Scientist: The target is a DUF4440 domain-containing protein from Bacteroidota, and the site spans several strands, nearby loops and a little helix. The binder is a 70-residue minibinder.

Target sequence: MRLLFTIGLFFTSLMVVAQTNEAKLATTIKEFHQSLVKKNTVSINQQTDKALSYGHSNGWIETKAEMIKNLETGYTSYKSIKEDSLQVTINENLAHARFVGDYEVSLNGGNAVVYHLKVLEVWVKKGKRWLLFARQAVR

Starting binder: MTEEERAKKIAKARRMAERFIEHHKDENDFTDEHKEEIFRIMVEYTDMPKMEEKLQEFADKHGLKLKFGI

In silico complex, binder last:
Amino acid sequence: MRLLFTIGLFFTSLMVVAQTNEAKLATTIKEFHQSLVKKNTVSINQQTDKALSYGHSNGWIETKAEMIKNLETGYTSYKSIKEDSLQVTINENLAHARFVGDYEVSLNGGNAVVYHLKVLEVWVKKGKRWLLFARQAVR
Amino acid sequence: MTEEERAKKIAKARRMAERFIEHHKDENDFTDEHKEEIFRIMVEYTDMPKMEEKLQEFADKHGLKLKFGI
């Protein structure tokens, strides 16, 4: 009787503490979005693949180098990014994330506006790191 | 709106238009008429989603390629 209770409590405690690979990647994704808000280009460089394709809702596509330059010059300024309904699916070294994003953005020195976007992000694992490989937003 | 506020908004629109033109010059051959219309759009439409819509309409009309989006 005592052994069965000990085994049951052990399994319950393990399940409560265990964090899925999807939950870990969701944390990484939110960290990347905060790197955009903070203009932390060192972190952004470490969080993105060299072949990044960053697609905007009007069809404009930034390369990694263009995205970093536009943050550094202030052409793009993310004031806040809030994720809703973030869902992560992992298949080996590939993942996709889907969410509704509230992006508060100043473009070209304009007033900051909140845009409600439907977002796909594709992540690739290289070694121990997940890197953003592609992003596409739609309105 | 005060005259001071109007003058500040016009000056901001001029800076925005100049930055926009400089940002897009490698992909587009802007005429003086194009540059003036970009400025007019930025003066008239201070609501950014509406301004974006008008800039996209202008770009489509003239076969221009925008690097301006979310």

How do they meet?

Colleague: The binder's first helix lies against target Y75 and the target's N108 to N111 loop. Binder M48, P49 and E52 cover target V113, Y115 and R139. The binder's tail makes backbone hydrogen bonds and sets its last residue, I70, among target V105, L107, Y115 and L117. All structures and outcomes here come from prediction, with nothing measured experimentally.

Scientist: Call the best binder so far the parent sequence, and compare each mutant with it. What does L66M/I70Y do?

Colleague: It comes out behind in the prediction. Binder Y70 reaches target S57 and R139 but gives up V105, L107 and L117, suggesting that tyrosine fits this hydrophobic pocket poorly. M66 loses a marginal contact with target W60, and binder E52 loses its salt bridge to target R139.

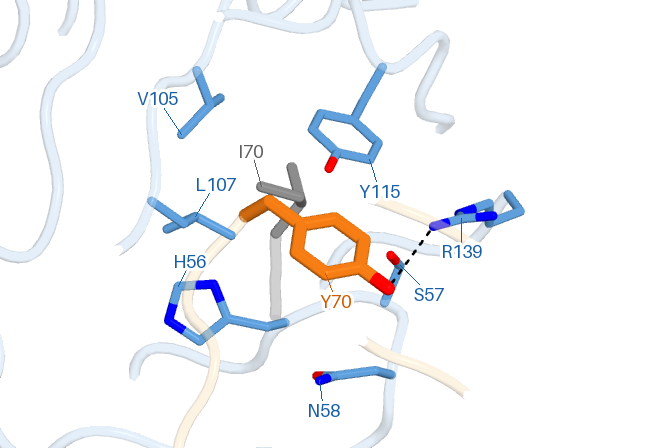
I70Y, with the old side chain gray, the new one orange, and target residues including V105, L107 and R139 blue. Only one of the repeated predictions is pictured each time, with dashes for its possible hydrogen bonds; the description keeps to bonds found in a majority of the models.

Scientist: And R19W/E52R?

Colleague: The modelled interface deteriorates sharply, leaving no reliable placement. In the parent sequence, R19 in helix 1 rests against target Y75 and N108, while E52 in helix 3 pairs with target R139. Arginine at 52 could repel that partner, though the bulky tryptophan may also matter.

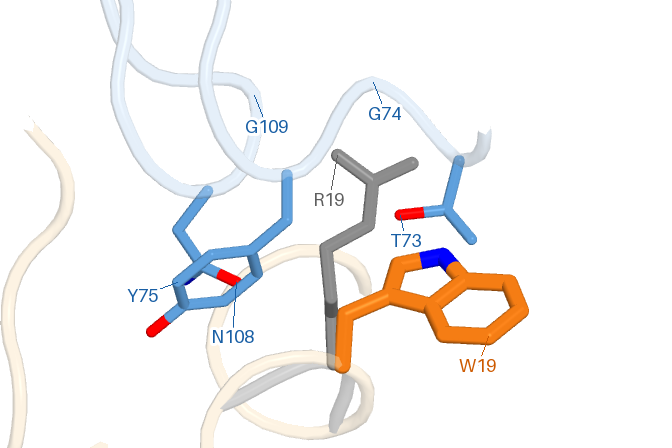
R19W laid onto the parent sequence's pose, near target Y75, N108 and G109.

Scientist: What about F20Y/H24Y, in helix 1?

Colleague: That is expected to be a weaker binder. F20 has a backbone hydrogen bond with target N108, and H24 only grazes target Y75. The mutant's position is uncertain, and those contacts don't explain the decline.

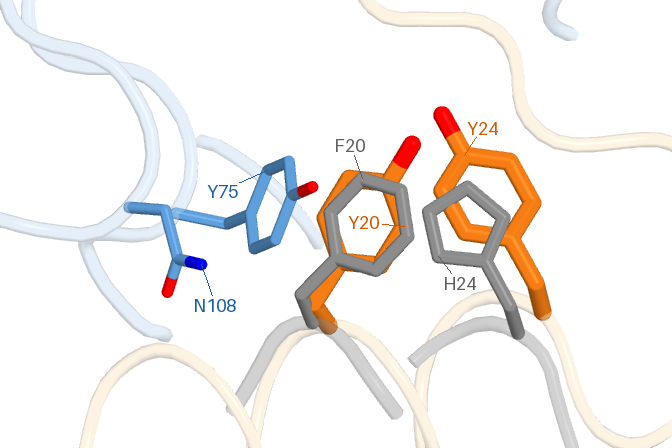
F20Y/H24Y beside target Y75 and N108.

Scientist: How does M16Y/E52D fare?

Colleague: It falls far behind in the prediction, with no dependable pose. M16 ordinarily fits against target N108 and G110, where a rigid ring may be awkward. Aspartate keeps the charge of E52 but may be too short to reach target Y115 and R139.

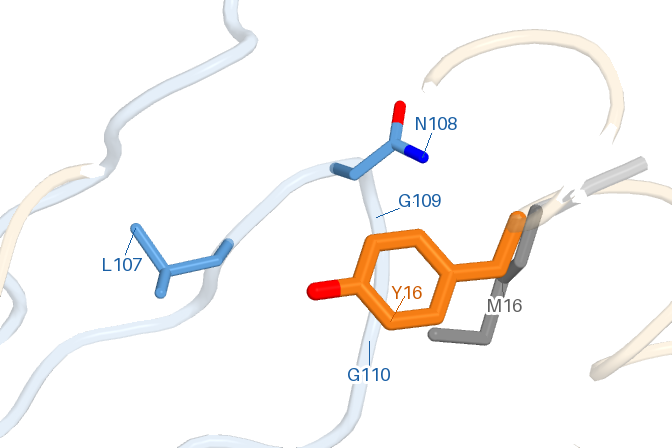
M16Y beside target L107, N108, G109 and G110.

Scientist: And H23L/I70M?

Colleague: The pair is predicted to be very harmful. It replaces the helix 1 histidine lying against target Y75 and puts a longer, more flexible chain at the pocket position. Either could disturb the fit, but the complex is too uncertain to show new contacts.

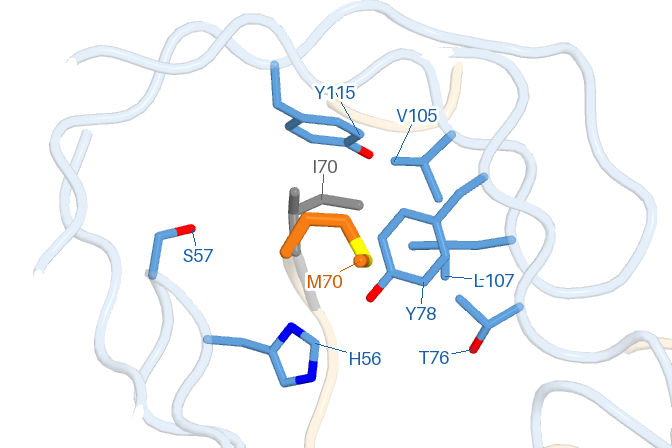
I70M near target H56, V105, L107 and Y115.

Scientist: What does G69Q do alone?

Colleague: It is expected to hurt, and the binder cannot be placed with confidence. G69 makes a backbone hydrogen bond with target H56. Glycine's small size and flexibility may be what lets the tail settle there.

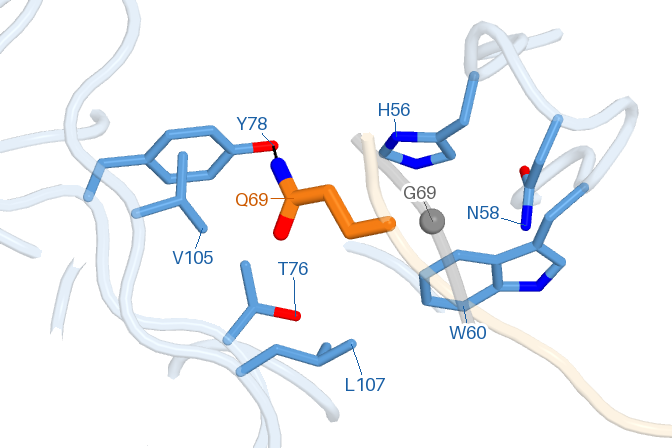
G69Q near target H56, N58 and W60.

Scientist: How about K9R/I70V?

Colleague: The modelled interface improves, and this becomes the parent sequence. V70 keeps the backbone bonds to target H56 and R135 and all of isoleucine's pocket partners, so the smaller branched side chain may fit more comfortably. Position 9, in helix 1, has no lasting target contact before or after. Binder M48 gains packing against target G110, while binder F20 loses its bond to target N108.

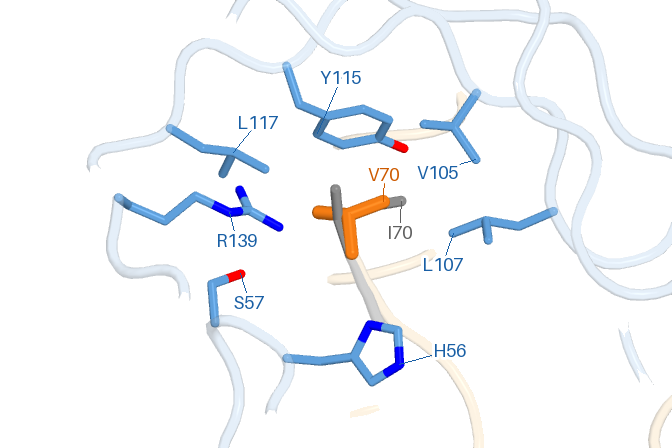
I70V among target V105, L107, Y115 and L117.

Scientist: Then R19A/V70L?

Colleague: It is expected to be a much weaker binder. Alanine gives up arginine's hydrogen bonds to the target backbone at T73 and G74, and most of its packing. L70 trades its bonds to target H56 and R135 for one to S57, and loses target L107 and L117. Leucine's shape may shift the tail, and contacts gained elsewhere don't compensate.

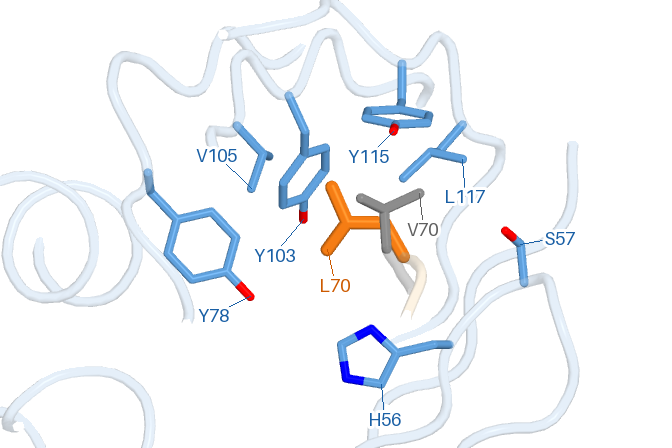
V70L near target H56, S57, V105 and Y115.

Scientist: What happens with F20L/E52P?

Colleague: It comes out ahead in the prediction, and both edits join the parent sequence. P52 exchanges the salt bridge to target R139 for packing against target Y115, whose aromatic ring plausibly suits proline. Binder P49 also reaches that tyrosine, and binder D47 hydrogen-bonds to target N111, although binder M48 loses its packing. L20, like phenylalanine, only brushes target Y75 and N108. Neither edit can be credited alone.

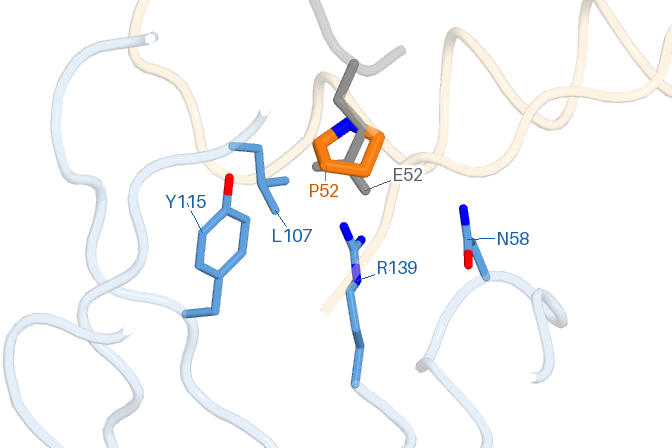
E52P near target N58, L107, Y115 and R139.

Scientist: And V70I, restoring the starting residue?

Colleague: That is predicted to be very harmful. Isoleucine keeps the same backbone bonds and pocket partners, so the contacts don't explain it. Its extra carbon may cause crowding. This single edit does isolate a predicted preference for valine in this parent sequence.

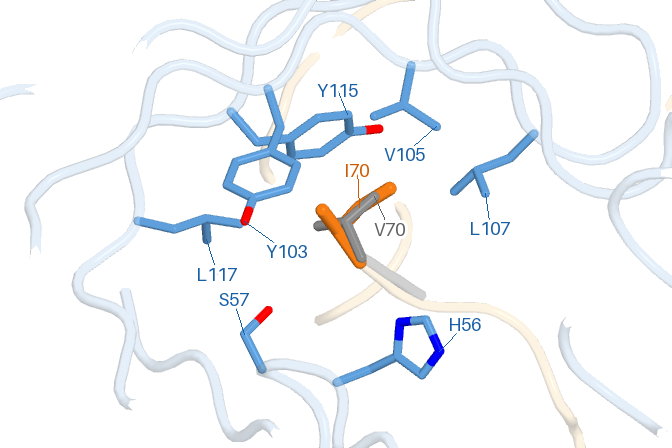
V70I among target V105, L107, Y115 and L117.

Scientist: What about P49V/G69L, both in loops?

Colleague: The modelled interface deteriorates greatly, and no trustworthy pose emerges. The mutant lacks both the proline against target V113 and Y115 and the glycine bonded to target H56. As with G69Q, a side chain at 69 may obstruct the tail, though P49V could contribute.

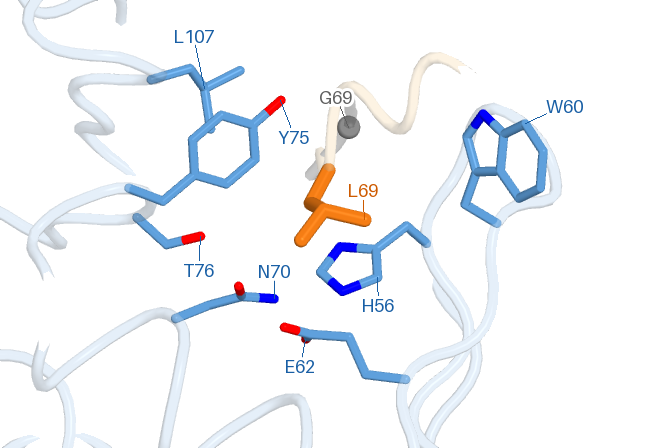
G69L near target H56, W60 and Y75.

Scientist: How does R19K/Q56F do?

Colleague: It is expected to hurt badly. In this parent sequence, R19 hydrogen-bonds to the backbone of target N108 and lies against target G109. Lysine hardly reaches that loop, suggesting that charge alone is insufficient. F56, in helix 3, meets target N58 as glutamine does, while binder P49 loses its packing.

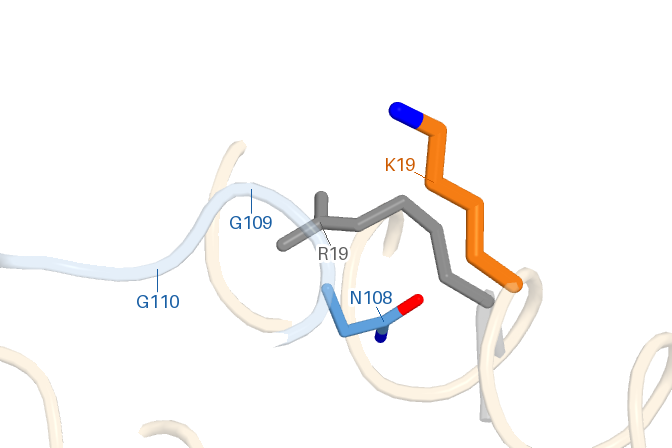
R19K beside target N108, G109 and G110.

Scientist: And P52T/K67L?

Colleague: The prediction puts it far behind. T52 leaves target Y115 and only skims target L107. In the tail, L67 still contacts target W60 and Y75 but cannot make lysine's salt bridge to target E66. Binder D47 also releases target N111, so several losses may add up.

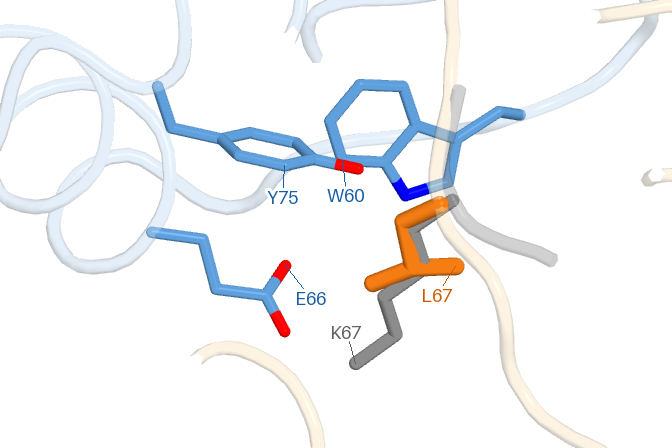
K67L beside target W60, E66 and Y75.

Scientist: What does M16T/Q56N give?

Colleague: A much weaker binder is expected. Both side chains shorten: T16 swaps packing against target G110 for a backbone bond with target N108, while N56 stays against target N58. Methionine's reach along the loop may matter, but the contacts offer no clear explanation for so large a drop.

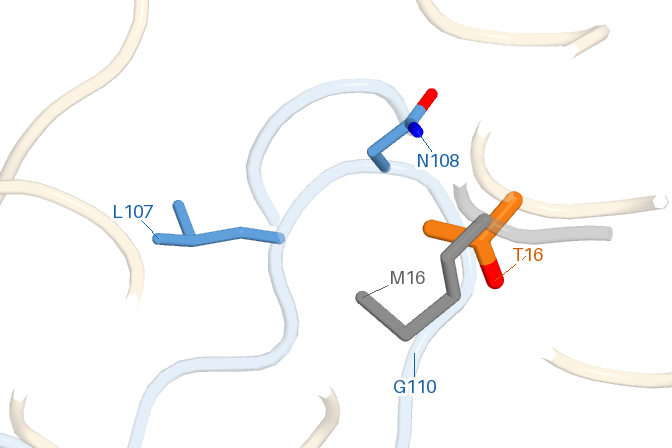
M16T beside target L107, N108 and G110.

Scientist: How about P49T/E53N?

Colleague: The modelled interface deteriorates severely. T49 gains a backbone bond with target R139 but loses target V113 and Y115. Neutral N53, in helix 3, forfeits a salt bridge to that arginine. Binder D47 and P52 lose their partners too, suggesting that this whole stretch shifts.

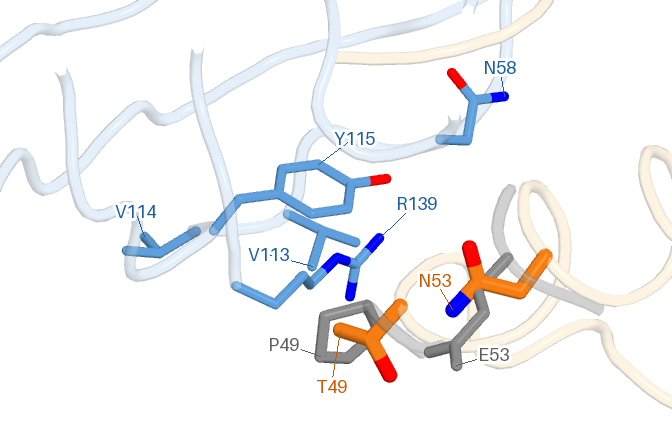
P49T/E53N near target N58, V113, Y115 and R139.

Scientist: And D32E?

Colleague: It is predicted to be harmless, with no real gain, so the parent sequence keeps aspartate. Position 32 is in helix 2, where neither acidic residue makes lasting contact with the target.

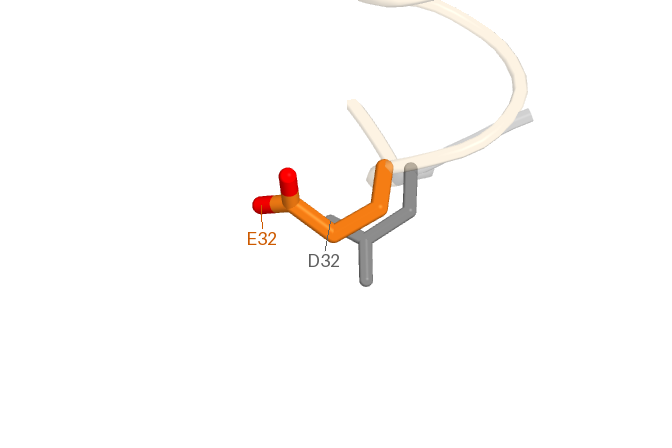
D32E, with no target residue close enough to be drawn.

Scientist: What about R9E/V70I?

Colleague: This mutant comes out far behind in the prediction. Position 9 reverses charge but still has no regular target partner. I70 keeps the pocket contacts, while its backbone loses target R135 and gains target S57. Since V70I alone is expected to hurt greatly, the charge reversal need not be responsible.

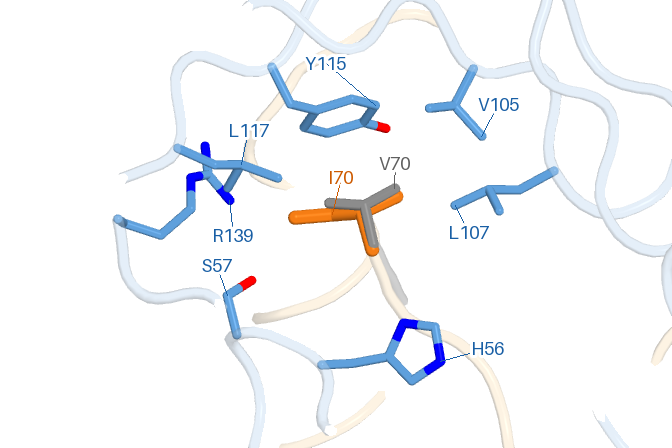
V70I near target H56, S57, V105 and Y115.

Scientist: What does F68I do?

Colleague: It is expected to help, and it is carried forward. This tail residue keeps its backbone bond to target N58 and its packing against target L107, but leaves target N108. Binder M16 and L20 now rest against that asparagine, so removing the ring may let helix 1 settle closer.

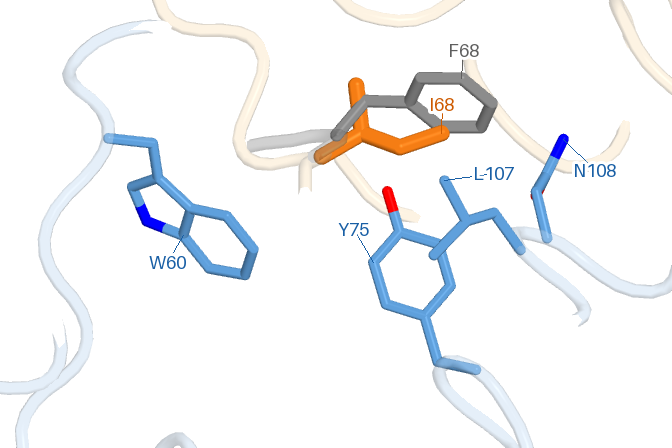
F68I near target W60, Y75, L107 and N108.

Scientist: Which design is best overall?

Colleague: The one carrying K9R/F20L/E52P/F68I/I70V. It has a confidently modelled interface and is expected to be a much stronger binder than the start.

Final binder: MTEEERAKRIAKARRMAERLIEHHKDENDFTDEHKEEIFRIMVEYTDMPKMPEKLQEFADKHGLKLKIGV

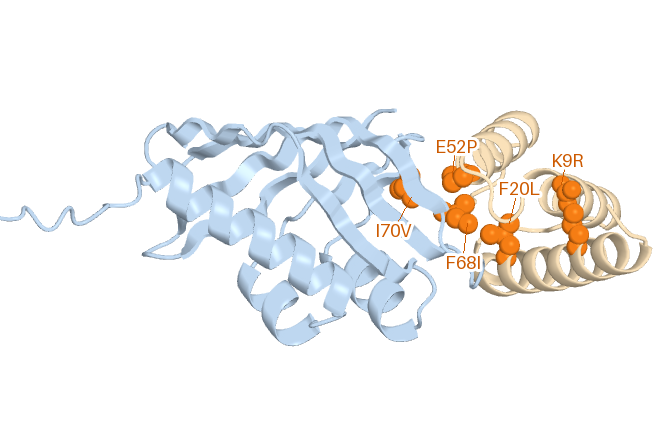
The whole final complex, with the target pale blue, the binder pale orange and side chains that differ from the start as orange spheres.

Scientist: So what does this target want from a binder?

Colleague: The predictions favor a tail that makes backbone bonds to target H56, N58, Y75 and R135 and keeps its last side chains compact: isoleucine at 68, glycine at 69 and valine at 70, in the hydrophobic pocket. Single edits support each of those choices.

The other preferences rest on paired edits and are less certain. The favored binder has P49 and P52 against target Y115, M16 and R19 along the target's N108 loop, lysine at 67 for target W60 and E66, and an acidic residue at 53 near target R139. Binder D47 holds target N111, though no edit tests it.

The predictions argue against enlarging 69 or 70, and against assuming that similar side chains are interchangeable at this interface, where even one extra carbon can be costly.